Researcher: The target is a cupin domain-containing protein.

Target sequence: MHITRLADAKPFDPPGHRGVGPVRLQGGETAPTEGITVALSHYLPGGQAEMAPQPAETVYVVVAGELVVISEGTEETLRLYDSAHFTAGTLRQVTNRTQLPASILVIRPTGG

Starting minibinder: MLSEAERERFIERYGEFGLEALELLVEAMRNAKSLEEKLEIIRRYALIFRNPDDVEPIIKRLLK

Backbone model:
């Protein structure tokens, strides 16, 4: 069993994101995993992930606030504990259109 | 607004993103009109600032 304490989680910089601050919970250098990675990503008001392909199969789970996801010609608002699944290569854009931060878990395979 | 030492510590813990988040937090607190609004702002930003001891003294000073 390996525990990452939230206070010790390492931040990283995702390309194509503005006003978004992710931290690595599992699957980083200090917490290697065999098959799954978990990040916690915070979106400031107006924060955005640009329209871009998912680098691997991906699941989002909203854990605070709400986010708008645009993918495959549709726009959906995800609220607390709503989740979304994407196949690798699926284009998506994510935006916080609210006046308070929003947060999601991002779950992907290792190595992807 | 932040001392050089405070800024450097903030970047190490939270990245440059953390500085942007702190500025938005302070601005939201200055614009809040009730205790309920202020508490909501703090609760939502607390998820970003994983150790409140890093931010509470700074917020109290900046909002004087």
């Amino acid at each position: 069993m390996h525990i990452t304490r939230l206070a010790d989680a390492k931040p990283f910089d995702p390309p194509g994101h503005r006003g978004v601050g992710p931290v690595r919970l599992q699957g980083g250098e200090t917490a290697p995993t065999e098959g799954i990675t978990v990040a916690l990503s915070h979106y400031l008001p107006g924060g955005q992930a640009e329209m871009a392909p998912q680098p691997a199969e991906t699941v989002y789970v909203v854990v605070a606030g709400e986010l708008v996801v645009i993918s495959e010609g549709t726009e959906e608002t995800l609220r607390l504990y709503d989740s979304a699944h994407f196949t690798a290569g699926t284009l998506r854009q994510v935006t916080n259109r609210t006046q308070l931060p929003a947060s999601i878990l991002v779950i992907r395979p290792t190595g992807g | 607004m932040l001392s050089e030492a405070e800024r450097e510590r903030f970047i190490e813990r939270y990245g440059e993103f953390g500085l942007e988040a702190l500025e938005l937090l302070v601005e939201a607190m200055r614009n809040a009109k009730s205790l309920e609004e202020k508490l909501e702002i703090i609760r939502r930003y607390a998820l970003i600032f994983r150790n409140p001891d890093d931010v509470e003294p700074i917020i109290k000073r900046l909002l004087k």

Modeller: Every structure and binding outcome discussed here is computed, not measured.

Researcher: What does R44Q/L47K do to the binder?

Modeller: It is predicted to diminish binding. Gln44 still touches target Leu100 and Pro101 but lacks arginine's hydrogen bond to the Pro101 backbone. Lys47 meets target Ala64, while the backbone hydrogen bond from position 47 to target His42 disappears. Either missing bond could matter.

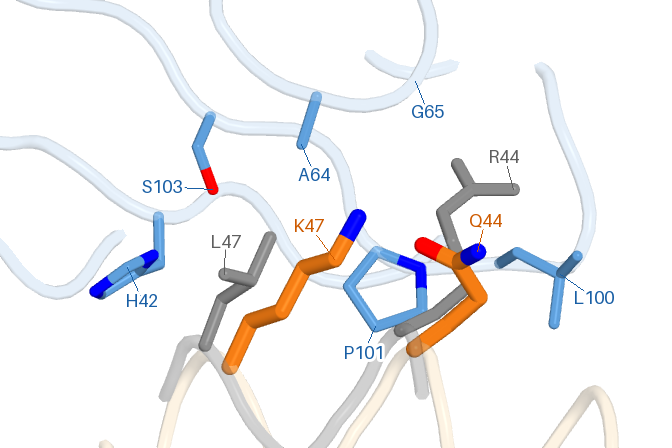
R44Q/L47K near target His42, Ala64, Leu100 and Pro101, with old side chains gray, new ones orange and target residues blue. Dashes in these pictures mark polar contacts in a single prediction; the description keeps to bonds found in a majority of the models.

Researcher: How about F17W/R50V?

Modeller: A predicted loss. The larger Trp17 covers the same target patch as phenylalanine: Gly19, Val20, Gly21, His42 and Leu44. In the binder's loop, Val50 touches target Leu6 and Ala7 but cannot replace arginine's hydrogen bonds to the Leu6 and Ala9 backbone, which may contribute.

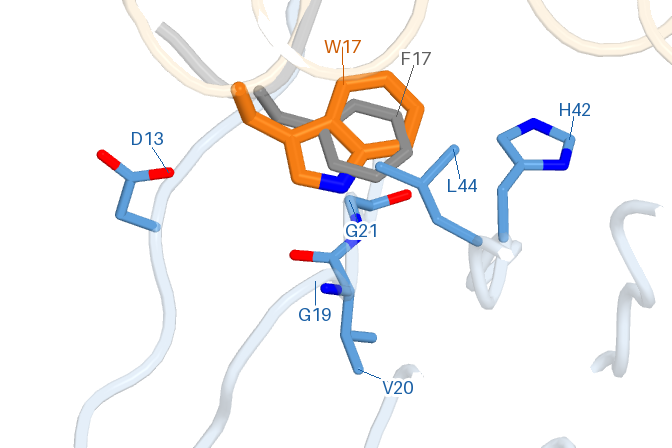
F17W beside target Gly19, Val20, Gly21, His42 and Leu44.

Researcher: And Y45F/L47D, in helix 3?

Modeller: Predicted binding is essentially unchanged. Phe45 meets target Pro101 without tyrosine's hydroxyl, and Asp47 keeps the bond to target His42, which uses the binder's backbone. Binder Arg50 trades its hydrogen bond to target Leu6 for contact with Val23. The starting design remains the parent sequence.

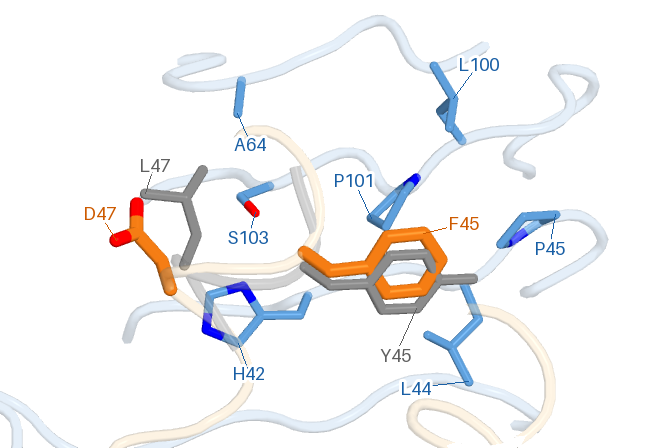
Y45F/L47D near target His42 and Pro101.

Researcher: What happens with R30E/E40R?

Modeller: A predicted gain, so this becomes the parent sequence. Position 30 has no lasting target contact, and Arg40 lies against target Leu100 as glutamate did. Binder Arg50 shifts just as in the preceding, neutral design, so the contacts do not explain why these charge reversals help.

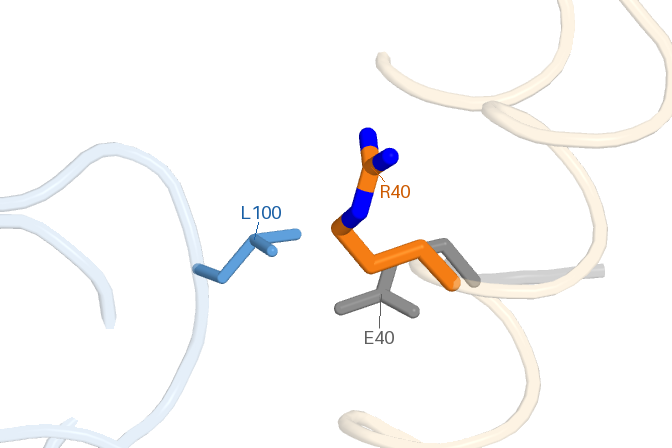
E40R beside target Leu100.

Researcher: What about F17N/I41E/I48Y?

Modeller: That is predicted to diminish binding greatly. In the parent sequence, Phe17 covers the patch around target Val20, Ile41 touches target Leu100, and Ile48 meets target His42 and Pro101. The mutant cannot be placed reliably, so I can only infer that these sites prefer nonpolar side chains.

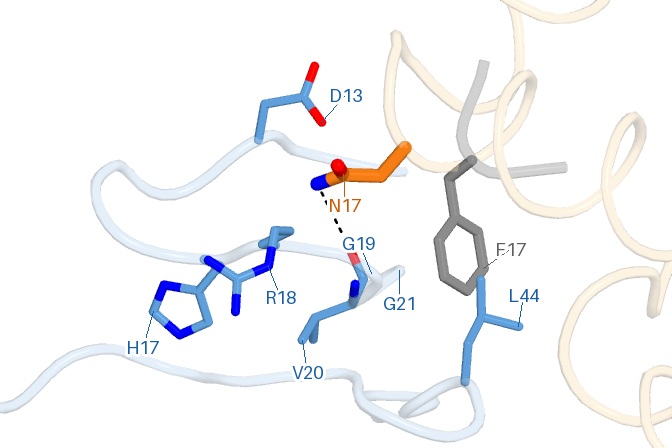
F17N near target Gly19, Val20, Gly21 and Leu44.

Researcher: How does L24V/I41S/R50Y fare?

Modeller: It brings a large predicted loss. It shortens the hydrophobic side chains facing target Leu44 and Leu100 and removes the arginine bonded to the backbone of target Ala9. No dependable binding arrangement emerges, leaving the new contacts unknown.

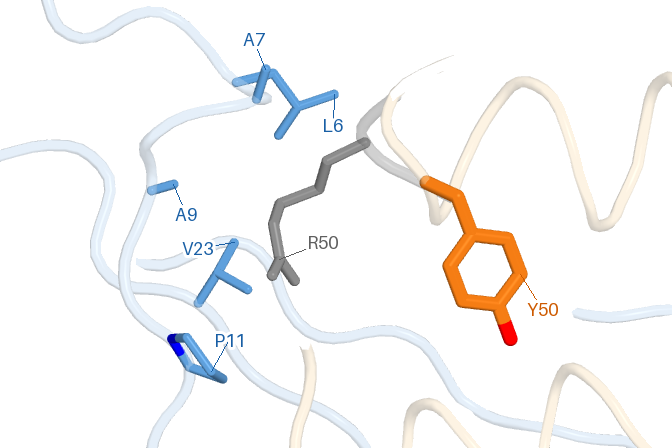
R50Y near target Leu6, Ala9 and Val23.

Researcher: And F10I/I11L/L35Q?

Modeller: This design is predicted to boost binding and becomes the parent sequence. Positions 10 and 11 in helix 1 and 35 in helix 3 make no persistent target contact before or after. An effect on the binder's own fold is possible, but the contacts offer no explanation.

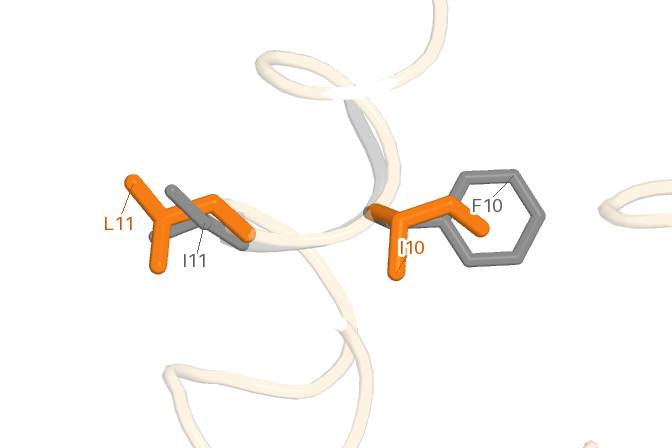
F10I/I11L, with no target residue close enough to draw.

Researcher: What comes of R44M/R50K?

Modeller: A predicted loss. Met44 keeps target Leu100 and Pro101 and adds Ala64, but its side chain cannot donate a hydrogen bond to Pro101. Lys50 gives up target Val23 while bonding to the Ala9 backbone, and binder Ile41 leaves target Leu100. The new contacts apparently do not make up for the old.

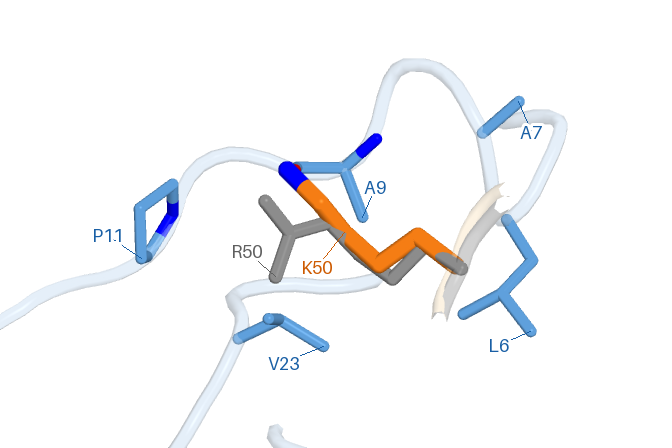
R50K near target Leu6, Ala9 and Val23.

Researcher: What is the effect of F17Y/I41K?

Modeller: It is predicted to diminish binding sharply. Tyr17 retains most of phenylalanine's contacts but hydrogen-bonds to the backbone of target His42 instead of resting against that residue. Lys41 puts a charge beside the target's hydrophobic Leu100, possibly a poor match. Binder Arg40 loses target Leu100 and binder Arg44 no longer lies against Pro101, although Arg50 reaches target Pro11.

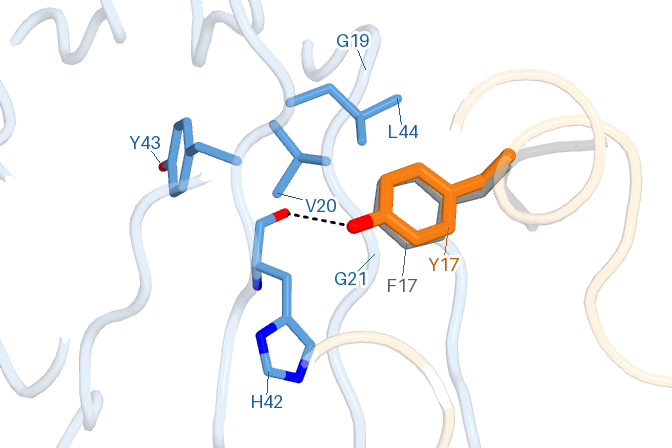
F17Y beside target Val20, His42 and Leu44.

Researcher: How about M1G/A46I?

Modeller: The pair gives a predicted gain and joins the parent sequence. Neither the N-terminal residue nor position 46 in helix 3 steadily touches the target, before or after, and binder Ile41 largely withdraws from target Leu100. The contacts leave this gain unexplained.

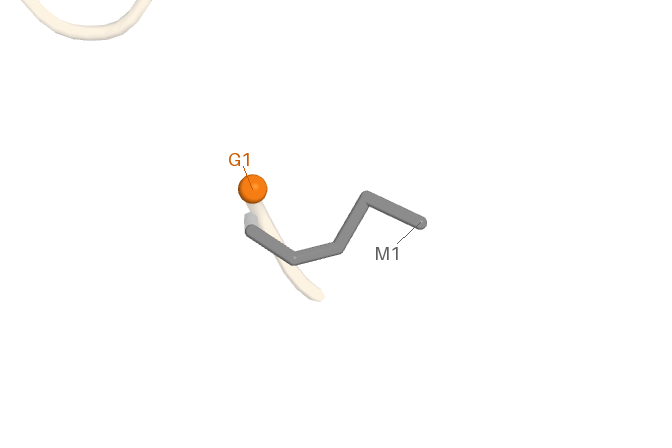
M1G, with no target residue near enough to show.

Researcher: And E16K/L25F?

Modeller: Predicted binding holds level, and the parent sequence stays. Both helix 2 positions remain off the interface, which may be why a reversed charge and a bulkier side chain are tolerated.

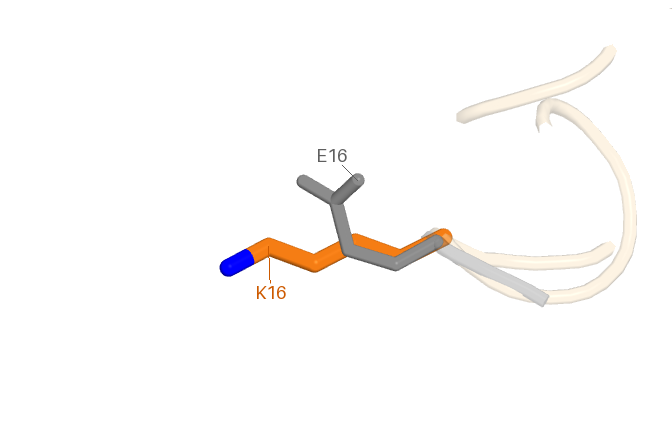
E16K, with no target residue within drawing range.

Researcher: What does E12K/I59V do?

Modeller: It makes little predicted difference and is not kept. Neither the charge reversal in helix 1 nor the smaller side chain in helix 4 makes or breaks a lasting target contact.

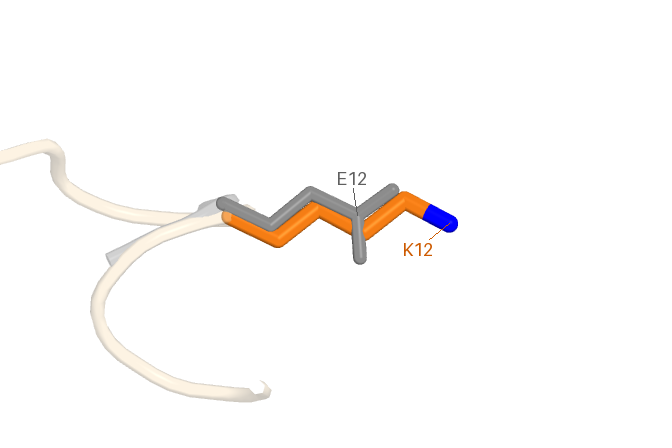
E12K, with no target residue close enough to appear.

Researcher: What about R13K/L25F?

Modeller: The prediction is about the same as for the parent sequence, which stands. Lys13 preserves a positive charge in helix 1, and both positions still lack stable contact with the target.

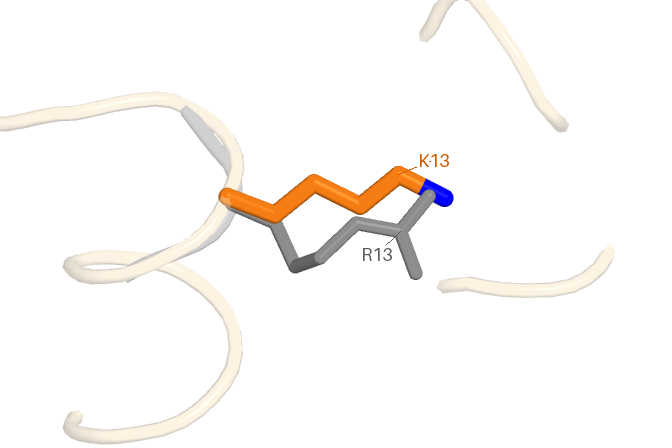
R13K, with no target residue near enough to draw.

Researcher: How does I41F/R44H/R50K turn out?

Modeller: As a large predicted loss. Phe41 leans on target Leu100, which isoleucine only grazed, but His44 lacks the bond to target Pro101. Arg50 in this parent sequence lies against target Leu6, Ala9 and Val23, whereas lysine keeps only Leu6 and the Ala9 backbone bond. Binder Leu47 also loses its bond to target His42. Keeping a positive charge at 50 evidently does not preserve all of arginine's contacts.

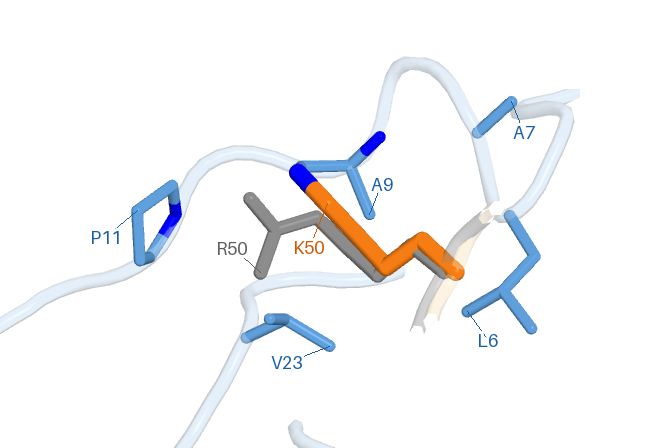
R50K beside target Leu6, Ala9 and Val23.

Researcher: And E20L/L24I/R44G?

Modeller: These mutations are predicted to diminish binding greatly. Leu20 and Ile24 still meet target Leu44, but binder Gly44, having no side chain, loses target Leu100 and the Pro101 bond and only brushes that proline. The hydrogen bonds from binder Leu47 and Arg50 vanish too. Glycine may also loosen helix 3.

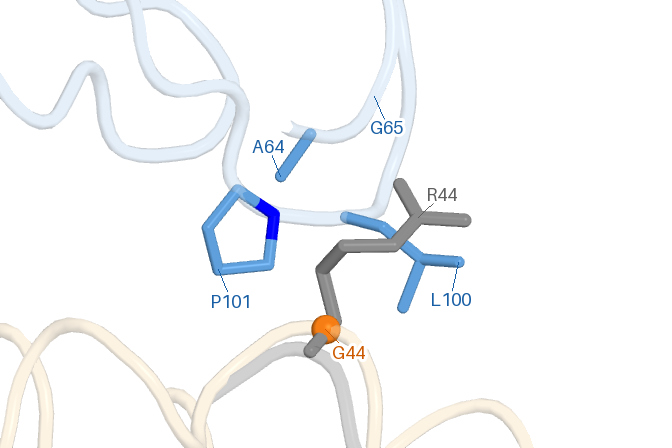
R44G near target Leu100 and Pro101.

Researcher: What happens with F17Y/R44E?

Modeller: The predicted loss is large. Tyr17 again swaps nonpolar contact with target His42 for a bond to its backbone. Glu44 stays against target Leu100 and Pro101, but a carboxylate cannot donate a hydrogen bond to the proline's carbonyl. Either mutation could be responsible.

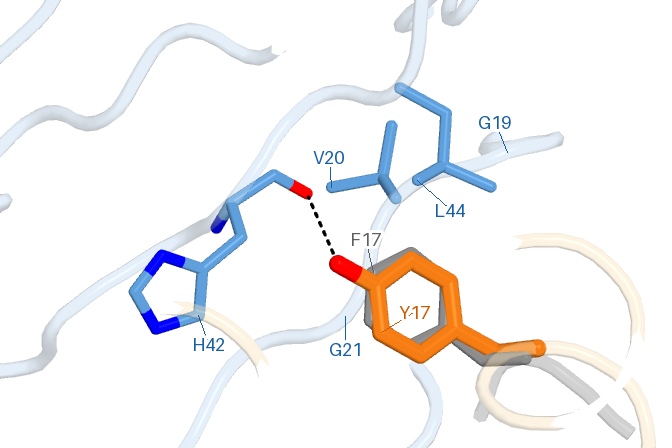
F17Y near target Gly19, Val20, Gly21, His42 and Leu44.

Researcher: How about E20Y/R44F/I48Y?

Modeller: That design is predicted to diminish binding severely. Aromatic rings replace side chains that met target Leu44, Leu100, Pro101 and His42. They might crowd the interface, but the modelled placement is too uncertain to tell.

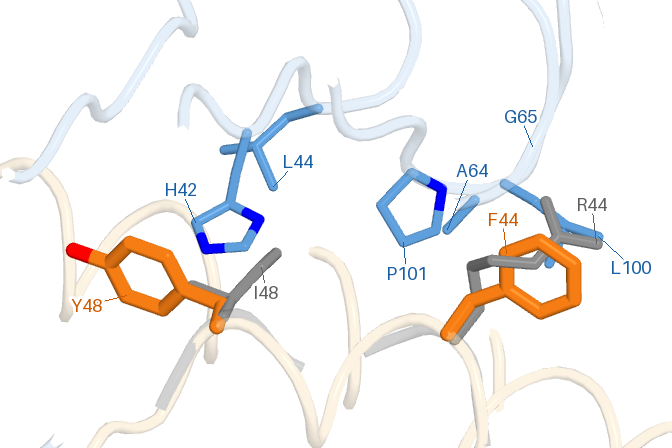
R44F/I48Y near target His42, Leu100 and Pro101.

Researcher: And F17Y/R50L?

Modeller: A large predicted loss. Tyr17 makes the same exchange at target His42. Leu50 retains target Leu6 and Val23 but loses both the contact and the hydrogen bond with Ala9, as its side chain has no donor. Every design with Tyr17 fares much worse, suggesting the hydroxyl fits poorly, though it never appears alone.

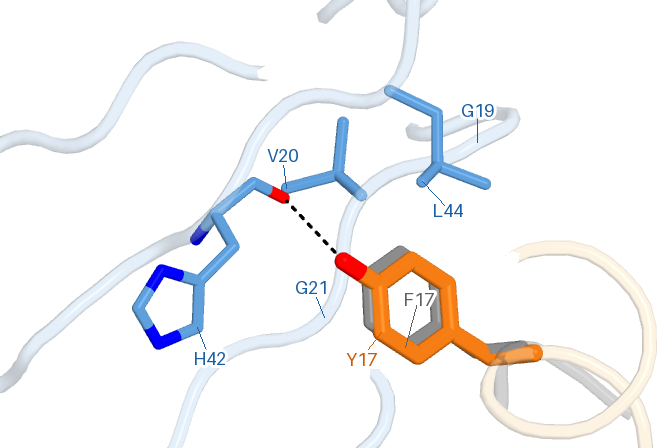
F17Y alongside target Val20, Gly21, His42 and Leu44.

Researcher: Which design is best overall?

Modeller: The one combining R30E/E40R, F10I/I11L/L35Q and M1G/A46I. It shows a large predicted gain over the start, with a confidently modelled interface.

Its sequence: GLSEAERERILERYGEFGLEALELLVEAMENAKSQEEKLRIIRRYILIFRNPDDVEPIIKRLLK

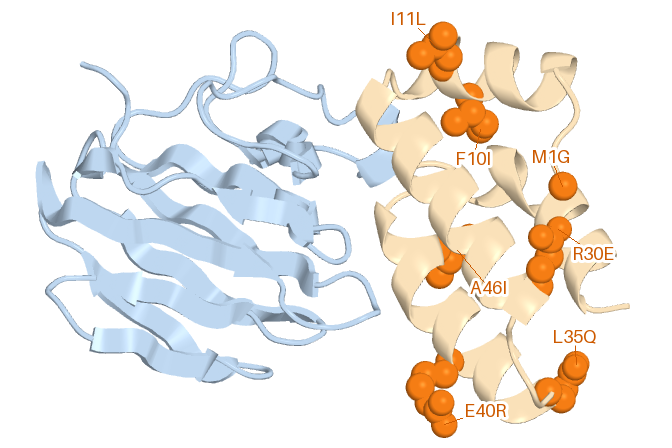
The whole final complex, with the target pale blue, the binder pale orange and side chains that differ from the start as orange spheres.

Researcher: So what does this target want from a binder?

Modeller: The predictions favor nonpolar contact supported by hydrogen bonds to the target's backbone. On helix 2, that means Phe17 over target Gly19, Val20, Gly21, His42 and Leu44, with binder Glu20, Ala21 and Leu24 offering their hydrocarbon portions to that same leucine. On helix 3, Arg40 meets target Leu100, an aromatic ring at 45 meets target Pro101, and the aliphatic Ile48 spans target His42 and Pro101.

Arginine is favored at binder positions 44 and 50, probably because it combines a long contact surface with donors for the backbone of target Pro101 and Ala9. Position 47 bonds through its own backbone and accepts aspartate, at least alongside Phe45.

The predictions argue against replacing binder Phe17, Arg44 or Arg50, and against polar residues at 41 or tyrosine at 48, although none of these mutations is isolated. The predicted gains come from designs that leave those residues intact and mostly change positions outside the interface.